The target was a bacterial oxidoreductase.

Target sequence: MNLSGNTILITGGTSGIGLELARQFLAAGNTVLVTGRSEARLAEARNAFPALHTFVCDQSDPASIASACATISQRFPSLNVLINNAGIGLKLNLNETDRPLPDLENEIRTNLIGPIQLINQLLPVLKRQQSATIVNVTSGLAFVPLALKPIYSATKAAMHSYTQSLRAQLRHSSVKVVELAPPAIDTAFNKGQEDMNSAMLMDVAKFGRAALRGLRKGQDEVLPGASRLIRFIGRINPRAVLRRSDAEQMGRQ

Starting binder sequence: MTIKERIELLKRLVDGDDEGNDVRIFMMLAQLLYNKDVTDEQEDEALRIFGKFVRNYYRRRRER

Co-folded model of the target and the binder:
């Protein structure tokens, strides 16, 4: 895709990967729209990057998504890039029977159902463009699940599969479909994970530069850093990584 | 070894296409890709070399 002159929507664009992508696309000469659940965090993003356009959207709420999509389509009829980045990842250890289950439905709605609704509702405006791109942000955990994040891993595997079907359906349209699969990134999303030391986290700015290079090259799957290795391992020996991850994480508890 | 020297050794090992080096090659790639001092250009080179490793790996499996 061309890295400049676009109108780009990034979901979950107020922190972490989403905010860094917003920063780099702004610097490359684009109109950038971000969504988030928190008006306070949207205001912070605007303060850091005054050129950002912000919209409240709770990706677990179909009515919130419908309202945001309608507003964005009306105000930005030149929207030509959708980056589905919003997500939550909850630790779940089923052996800890003294703790309440997390809100499993919310994680599935936010990570899977919400992105599908966003695509469905924004596809008409994207198809009107001479060239458009949908970027679905998955994870290395789509290829090799993490035992202590079973729902997150399942939602990213589902998004990986959905992205393949979407790409096939849209192959004759002006809409290109890209999967962007981050490795573990040094962000608040991964902070407080005792099993993950800083040497195993990719720098978020380095990730952003690699992601934009992959998008510029027109790759169907953009696999920055260690994600390329994780994708390979997921094809040849998924059990070896699962066993190591279990031992490292469960043994510390 | 420097990062440049590691990449050159990695390229030689992959070009040699010896299955006995597969685990060594994979571990060297992992160490490079997690190294914070690797430049964007060096990461791209390492990933190009990994692409050849993957092609060699699948070619050998088809020939078995």
């Amino acid at each position: 895709m061309n890295l400049s002159g676009n109108t780009i929507l990034i979901t979950g664009g107020t922190s972490g990967i989403g905010l860094e992508l917003a920063r780099q696309f702004l610097a490359a000469g684009n109109t950038v729209l971000v969504t988030g659940r928190s008006e306070a965090r949207l205001a912070e993003a605007r303060n850091a990057f005054p050129a950002l356009h912000t919209f409240v959207c709770d990706q677990s709420d179909p009515a919130s998504i419908a309202s945001a999509c309608a507003t964005i389509s009306q105000r930005f009829p030149s929207l030509n890039v959708l980056i589905n980045n919003a997500g939550i990842g909850l630790k779940l250890n089923l052996n800890e029977t003294d703790r309440p289950l997390p809100d499993l439905e919310n994680e599935i709605r936010t990570n899977l159902i919400g992105p599908i609704q966003l695509i469905n509702q924004l596809l008409p405006v994207l198809k009107r463009q001479q060239s458009a791109t949908i970027v679905n942000v998955t994870s290395g955990l789509a290829f090799v699940p993490l035992a202590l994040k079973p729902i997150y891993s399942a939602t990213k595997a589902a998004m990986h599969s959905y992205t393949q079907s979407l790409r096939a359906q849209l192959r004759h349209s002006s809409v290109k479909v890209v999967e962007l699969a981050p490795p573990a990134i040094d962000t608040a999303f991964n902070k407080g994970q005792e099993d993950m030391n800083s040497a195993m986290l990719m720098d978020v700015a380095k990730f952003g530069r690699a992601a934009l290079r992959g998008l510029r090259k027109g790759q169907d799957e953009v696999l920055p850093g260690a994600s390329r290795l994780i994708r390979f391992i997921g094809r040849i020996n998924p059990r070896a990584v699962l066993r190591r991850s279990d031992a490292e994480q469960m043994g510390r508890q | 070894m420097t990062i440049k020297e590691r990449i050159e050794l990695l390229k030689r090992l992959v070009d040699g296409d010896d299955e006995g080096n597969d685990v060594r090659i994979f571990m060297m790639l992992a160490q490079l890709l997690y190294n914070k001092d690797v430049t964007d250009e060096q990461e791209d080179e390492a990933l190009r070399i990994f692409g050849k490793f993957v092609r060699n790996y699948y070619r050998r499996r088809r020939e078995r």

All structures and effects on binding described here were predicted by computation, not measured.

The first design, L29F/E43A/Y58L, was predicted to weaken binding severely. In the parent sequence, L29 in helix 2 lay against target L229. In helix 3, E43 formed a salt bridge with target K206 and a hydrogen bond to the backbone of target G225, while Y58 rested on target F232. Alanine could make neither polar interaction, but the variant could not be placed reliably on the target, so the cause remained uncertain.

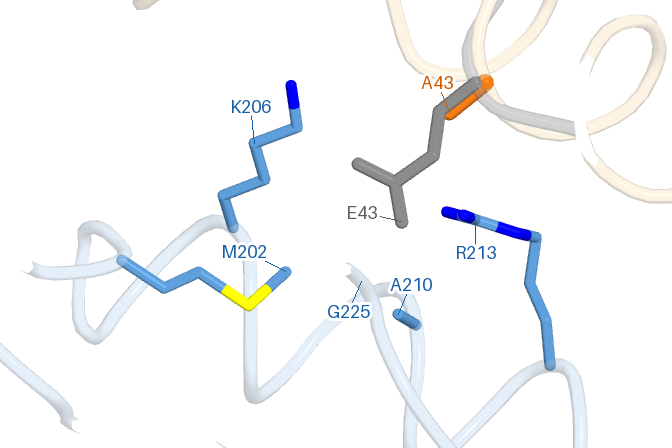
E43A, overlaid on the parent's pose near target K206, R213 and G225, with the old side chain in gray, the new one in orange and target residues in blue. Only one of the repeated predictions is pictured each time, with dashes for its possible hydrogen bonds; the text follows the consensus of the predictions, so the two can differ.

K36P left predicted affinity essentially unchanged. Neither lysine nor proline at this binder loop position made a persistent contact with the target, which may explain the tolerance. The starting sequence remained the parent.

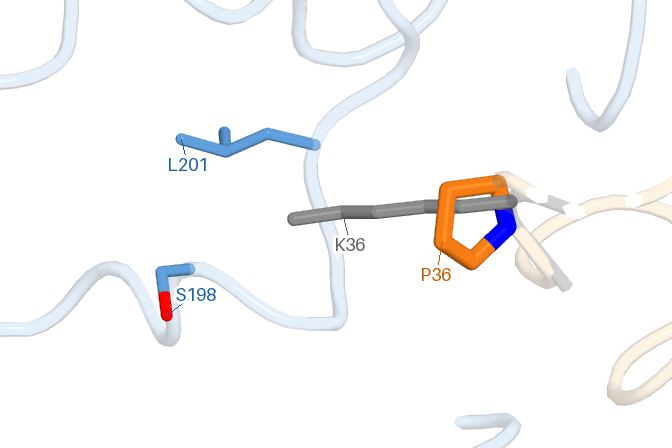
K36P, shown with target S198 and L201.

E43Y/L47N/Y57N, all in helix 3, gave a large predicted loss. Y43 kept the hydrogen bond to target G225 and lay against M202, K206 and A210, but gave up the salt bridge. N47 only grazed target R228, which leucine had pressed against, and N57 retained target F232 while losing I236. The broader contact of Y43 apparently did not make up for the lost charge pairing and nonpolar surface.

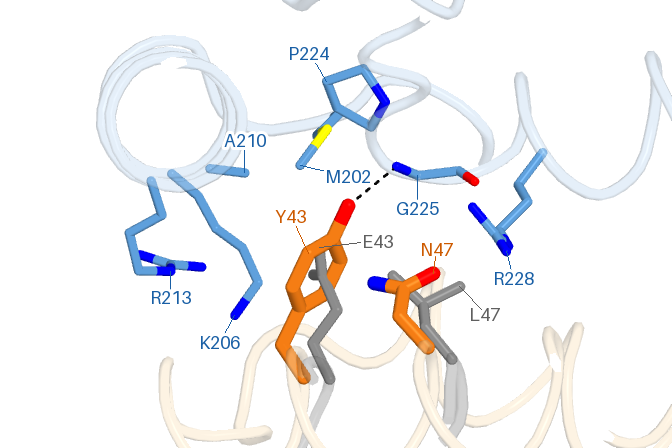
E43Y/L47N, shown with target M202, K206, A210, G225 and R228.

Y58F, near the end of helix 3, was predicted to strengthen binding. Tyrosine had contacted only target F232, whereas phenylalanine also reached R235 and I236. Removing the hydroxyl probably allowed the ring to settle more fully into this largely nonpolar patch. This design became the parent sequence.

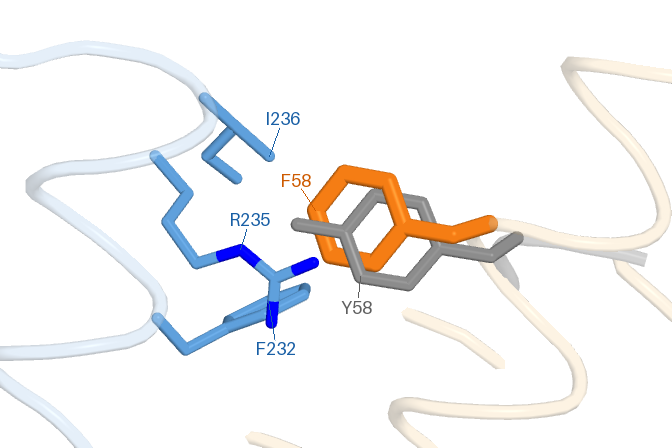
Y58F, shown with target F232, R235 and I236.

Predicted affinity was higher again with L47N/G51D. These positions lie one turn apart in helix 3, and both new side chains engaged target R228. N47 added a hydrogen bond to the contact that leucine had made, and D51 formed a salt bridge where glycine had offered no side chain. An amide and a carboxylate both suit arginine's guanidinium group, although their contributions could not be separated. Meanwhile, binder E43 switched its salt bridge from target K206 to R213, and binder L29 lost contact with target L229. Both replacements were carried forward.

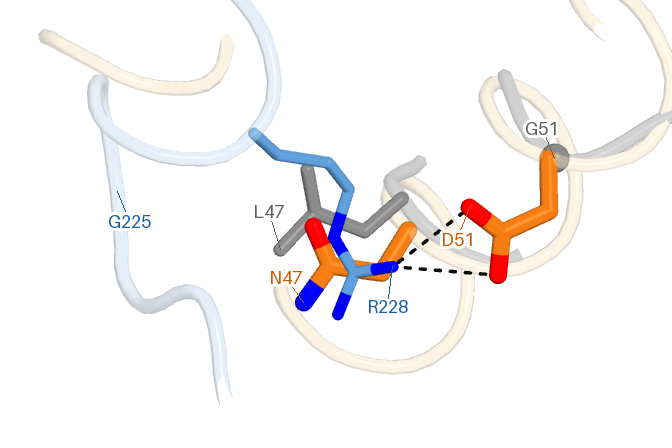
L47N/G51D, shown with target G225 and R228.

E43R was expected to reduce affinity sharply. The charge reversal removed the salt bridge to target R213 and placed a positive group close to target K206. Repulsion from this basic surface was a likely cause, and the parent sequence was retained.

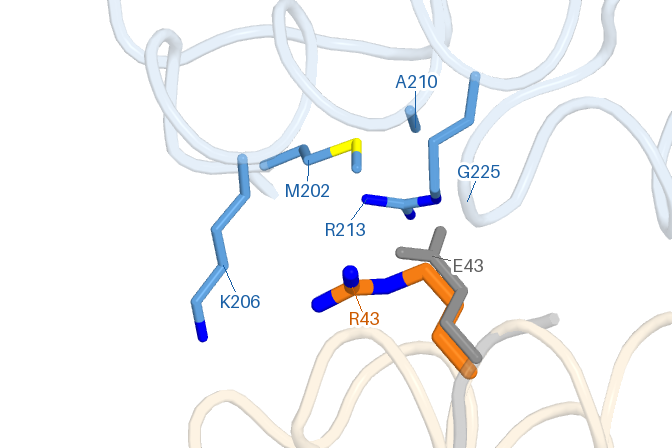
E43R, shown with target K206, R213 and neighboring residues.

For N35Q/D44M/F58K, predicted affinity was far lower. In the binder loop, Q35 preserved the backbone hydrogen bond to target K206. M44 still lay against target R213 but lacked aspartate's salt bridges to R213 and K217, and K58 abandoned the patch formed by target F232, R235 and I236. Either loss could have been costly, and a new salt bridge between binder K36 and target D186 did not rescue the design.

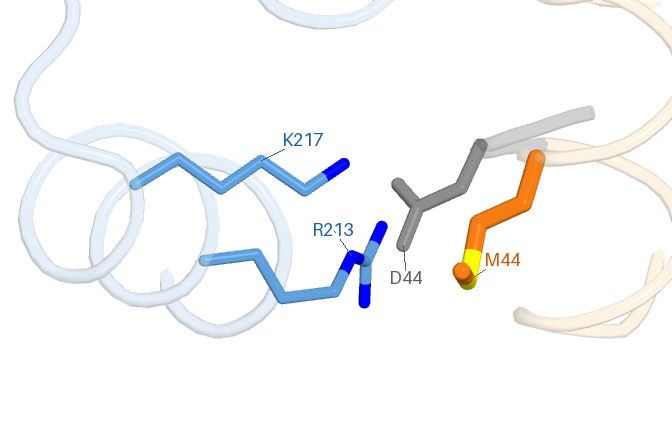
D44M, shown with target R213 and K217.

A large predicted loss also followed L33E/D40S. In helix 2, E33 kept leucine's contact with target L229, added G225 and hydrogen-bonded to the backbone of A226, though this put a charge beside a nonpolar side chain. Early in helix 3, D40 had formed salt bridges with target R209 and R213, whereas serine merely brushed R213. Binder D44 also lost its salt bridge to target K217.

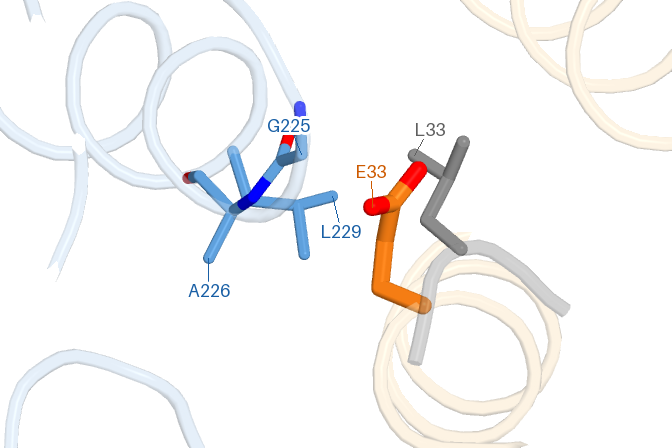
L33E, shown with target G225, A226 and L229.

D40S alone was predicted to weaken binding greatly. Serine formed a hydrogen bond to target R213, but this short, neutral side chain could not reproduce aspartate's pairing with both R209 and R213. The result pointed to a need for negative charge here. It also meant that the preceding loss said little about L33E itself.

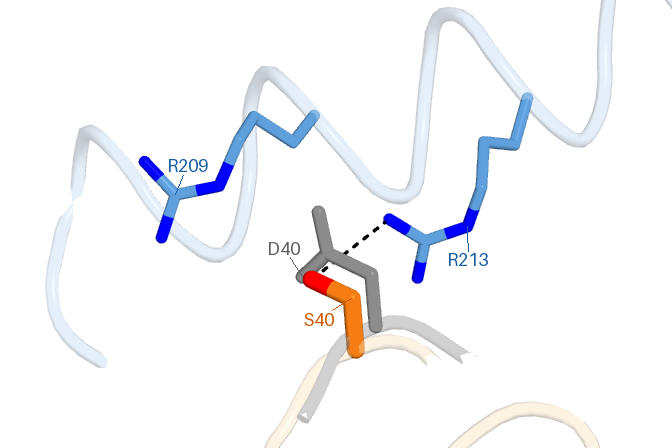
D40S, shown with target R209 and R213.

With E43M, predicted affinity stayed about the same. Methionine gave up the salt bridge to target R213 and made no lasting target contact of its own. Elsewhere, binder L29 and L33 regained contact with target L229 and G225, respectively, while binder Y34 lost target A226. Taken with E43R, this suggested that the position tolerated a neutral side chain much better than a positive one. The parent sequence kept E43.

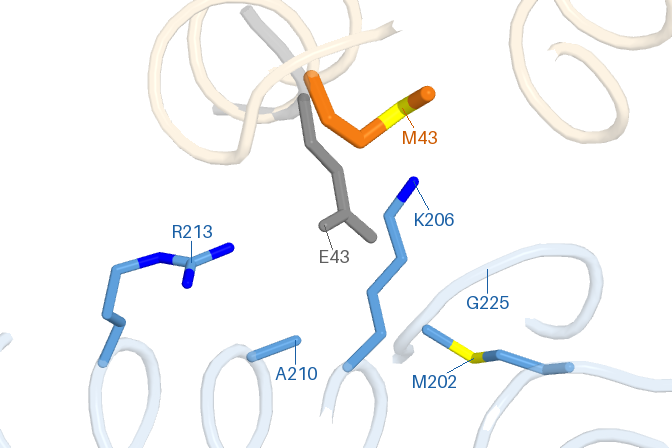
E43M, shown with target K206, R213 and G225.

F50Y/F58H was expected to reduce affinity substantially. In the middle of helix 3, Y50 preserved phenylalanine's contacts with target R228, L229 and F232 and added a hydrogen bond to the R228 backbone. The smaller, more polar H58 only skimmed target F232 and no longer reached R235 or I236. Position 58 offered the more visible explanation, but a cost from the hydroxyl of Y50 could not be excluded.

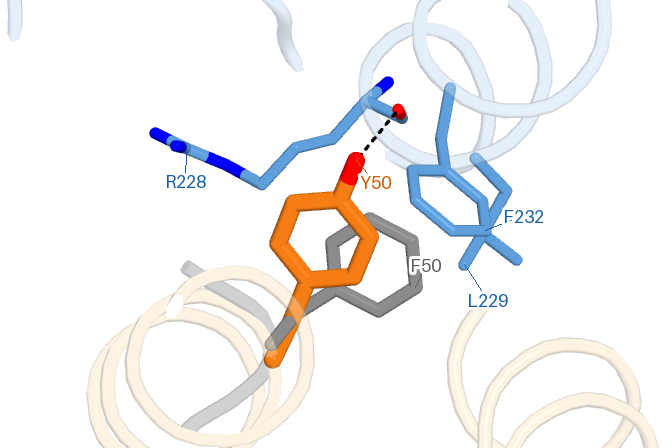
F50Y, shown with target R228, L229 and F232.

Y34R/D40A produced a large predicted loss. The ring of Y34, in helix 2, had rested against target M200 and A226, whereas arginine made only a glancing contact with A199. A40 still touched target R213 but could not pair with the charge of R209 or R213. The design thus sacrificed both nonpolar and ionic interactions, and the share due to Y34R was unknown.

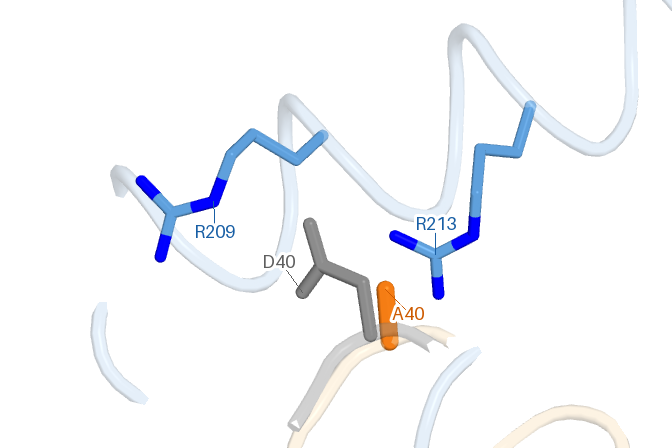
D40A, shown with target R209 and R213.

Predicted affinity was much lower for D40S/D44Q. S40 hydrogen-bonded to target R213, while Q44 lay against R213 and hydrogen-bonded to target K217. Neutral hydrogen bonds appeared to be poor substitutes for the aspartates' salt bridges. Because D40S had been so costly alone, however, no separate penalty could be assigned to D44Q.

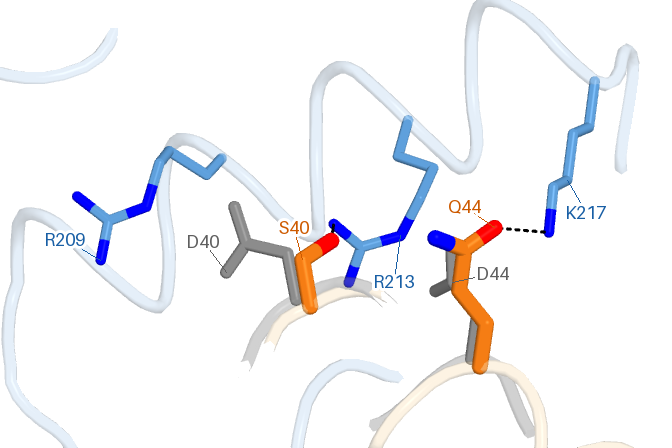
D40S/D44Q, shown with target R209, R213 and K217.

D51G/Y57F/F58Y was predicted to weaken binding markedly. Glycine removed the salt bridge to target R228 and may also have made helix 3 less stable. F57 maintained tyrosine's contacts with target F232 and I236, but Y58 sat only loosely against F232, R235 and I236. The loss was consistent with the undoing of two previously adopted replacements, and left the effect of Y57F unresolved.

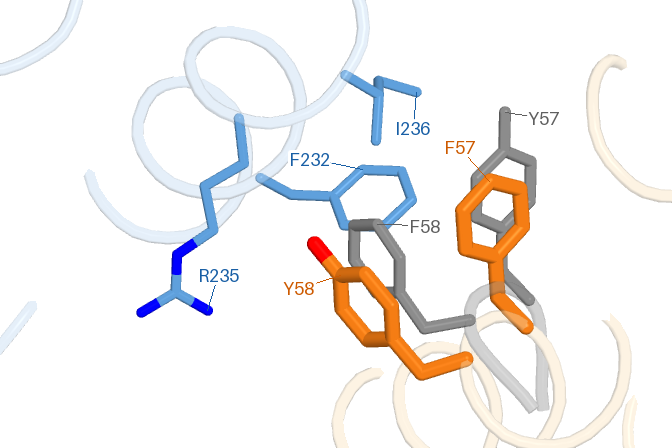
Y57F/F58Y, shown with target F232, R235 and I236.

F26D/Y57V/F58Y was expected to lower affinity drastically, and no dependable bound arrangement emerged. In the parent sequence, F26 in helix 2 had nestled against target L229, F232 and I233, while Y57 and F58 covered F232 and I236. Introducing a charge at this hydrophobic surface while removing aromatic rings was a plausible cause, though the new contacts could not be assessed.

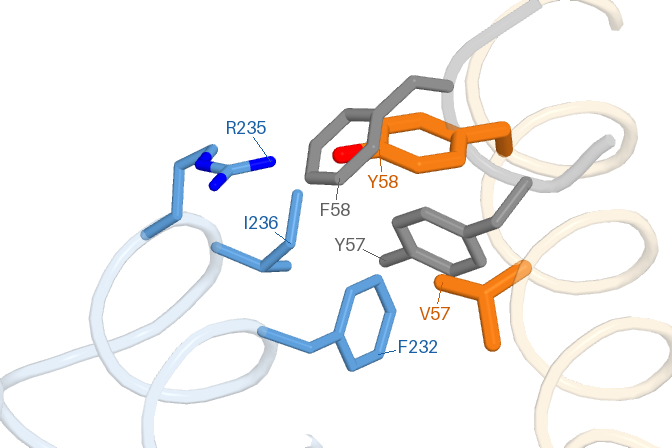
Y57V/F58Y, shown with target F232, R235 and I236.

L29F/L33F/F53W yielded a predicted gain. In helix 2, F33 exchanged leucine's contact with target L229 for contacts with G225 and R228, while position 29 made no sustained target contact before or after. In helix 3, the larger ring of W53 stayed against target F232. The added aromatic surface may have filled the interface better or supported the binder's fold, but the contacts did not establish which replacement mattered. All three entered the parent sequence.

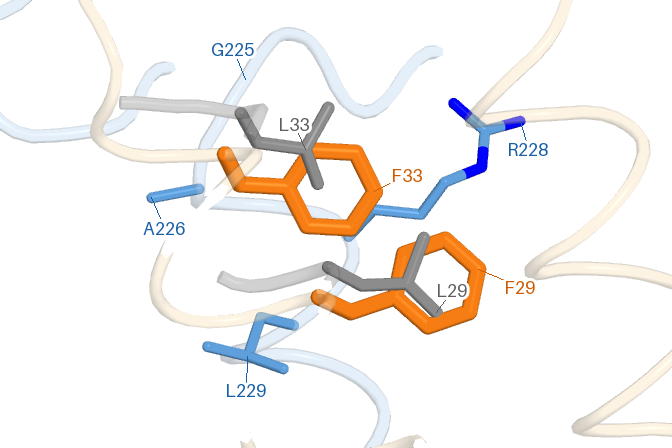
L29F/L33F, shown with target G225, A226, R228 and L229.

E43Q/N47L/F50Y led to a large predicted loss. Q43 made only faint contacts in place of glutamate's salt bridge to target R213 and hydrogen bond to the G225 backbone. L47, like asparagine, lay against target R228. Y50 hydrogen-bonded to the R228 backbone but lost target F232, and binder F33 lost its contact with R228. Since E43M had been tolerated in an earlier parent, disturbed packing around target R228 and F232 may have mattered more than the missing charge. These replacements were not retained.

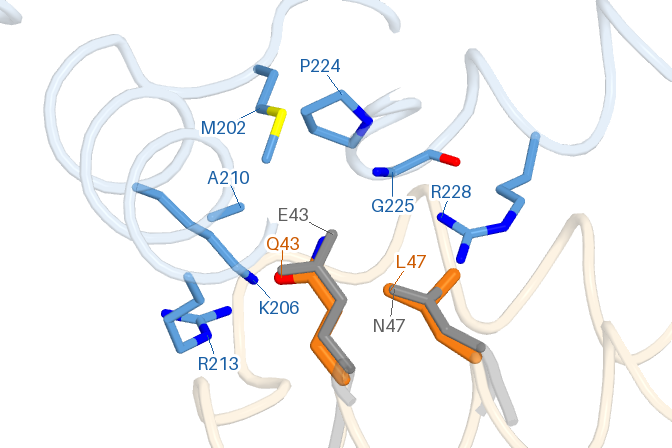
E43Q/N47L, shown with target K206, R213, G225 and R228.

The best design overall therefore carried L29F/L33F/L47N/G51D/F53W/Y58F. Its interface was modeled with confidence, and its predicted affinity was far higher than that of the starting binder.

Final binder sequence: MTIKERIELLKRLVDGDDEGNDVRIFMMFAQLFYNKDVTDEQEDEANRIFDKWVRNYFRRRRER

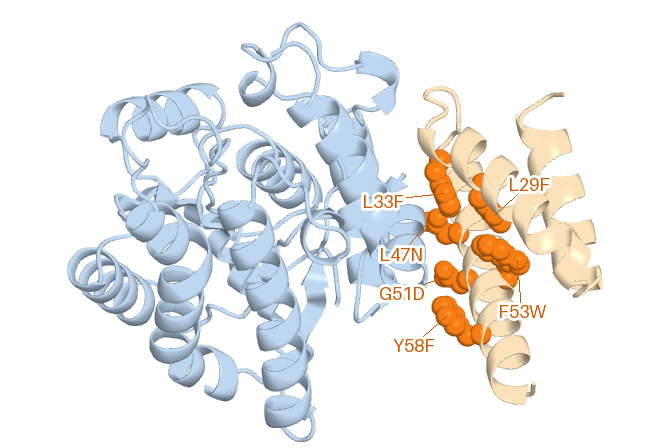
The final complex, with the target in pale blue, the binder in pale orange and the side chains that differ from the start as orange spheres.

The predictions favored a binder that matched a hydrophobic and a basic region of the target. The hydrophobic surface of target L229, F232, I233 and I236 was covered by binder F26, F50, W53, V54, Y57 and F58, with F33 and Y34 extending the contact toward target G225, A226 and M200. Large nonpolar or aromatic side chains suited this region. The clearest preference was for phenylalanine over tyrosine at binder position 58. Designs with smaller or more polar residues at 26, 57 or 58, or with tyrosine at 50, fared poorly, although these were tested only in combinations.

The basic region favored acidic partners: binder D40 for target R209 and R213, D44 for R213 and K217, and D51, accompanied by N47, for R228. The evidence was strongest for D40, where a neutral hydrogen bond did not replace the salt bridges. Binder position 43 accepted glutamate or methionine, but not arginine. The predictions thus favored keeping the aromatic cluster intact and the aspartates in place, and avoiding positive charge opposite target K206 and R213.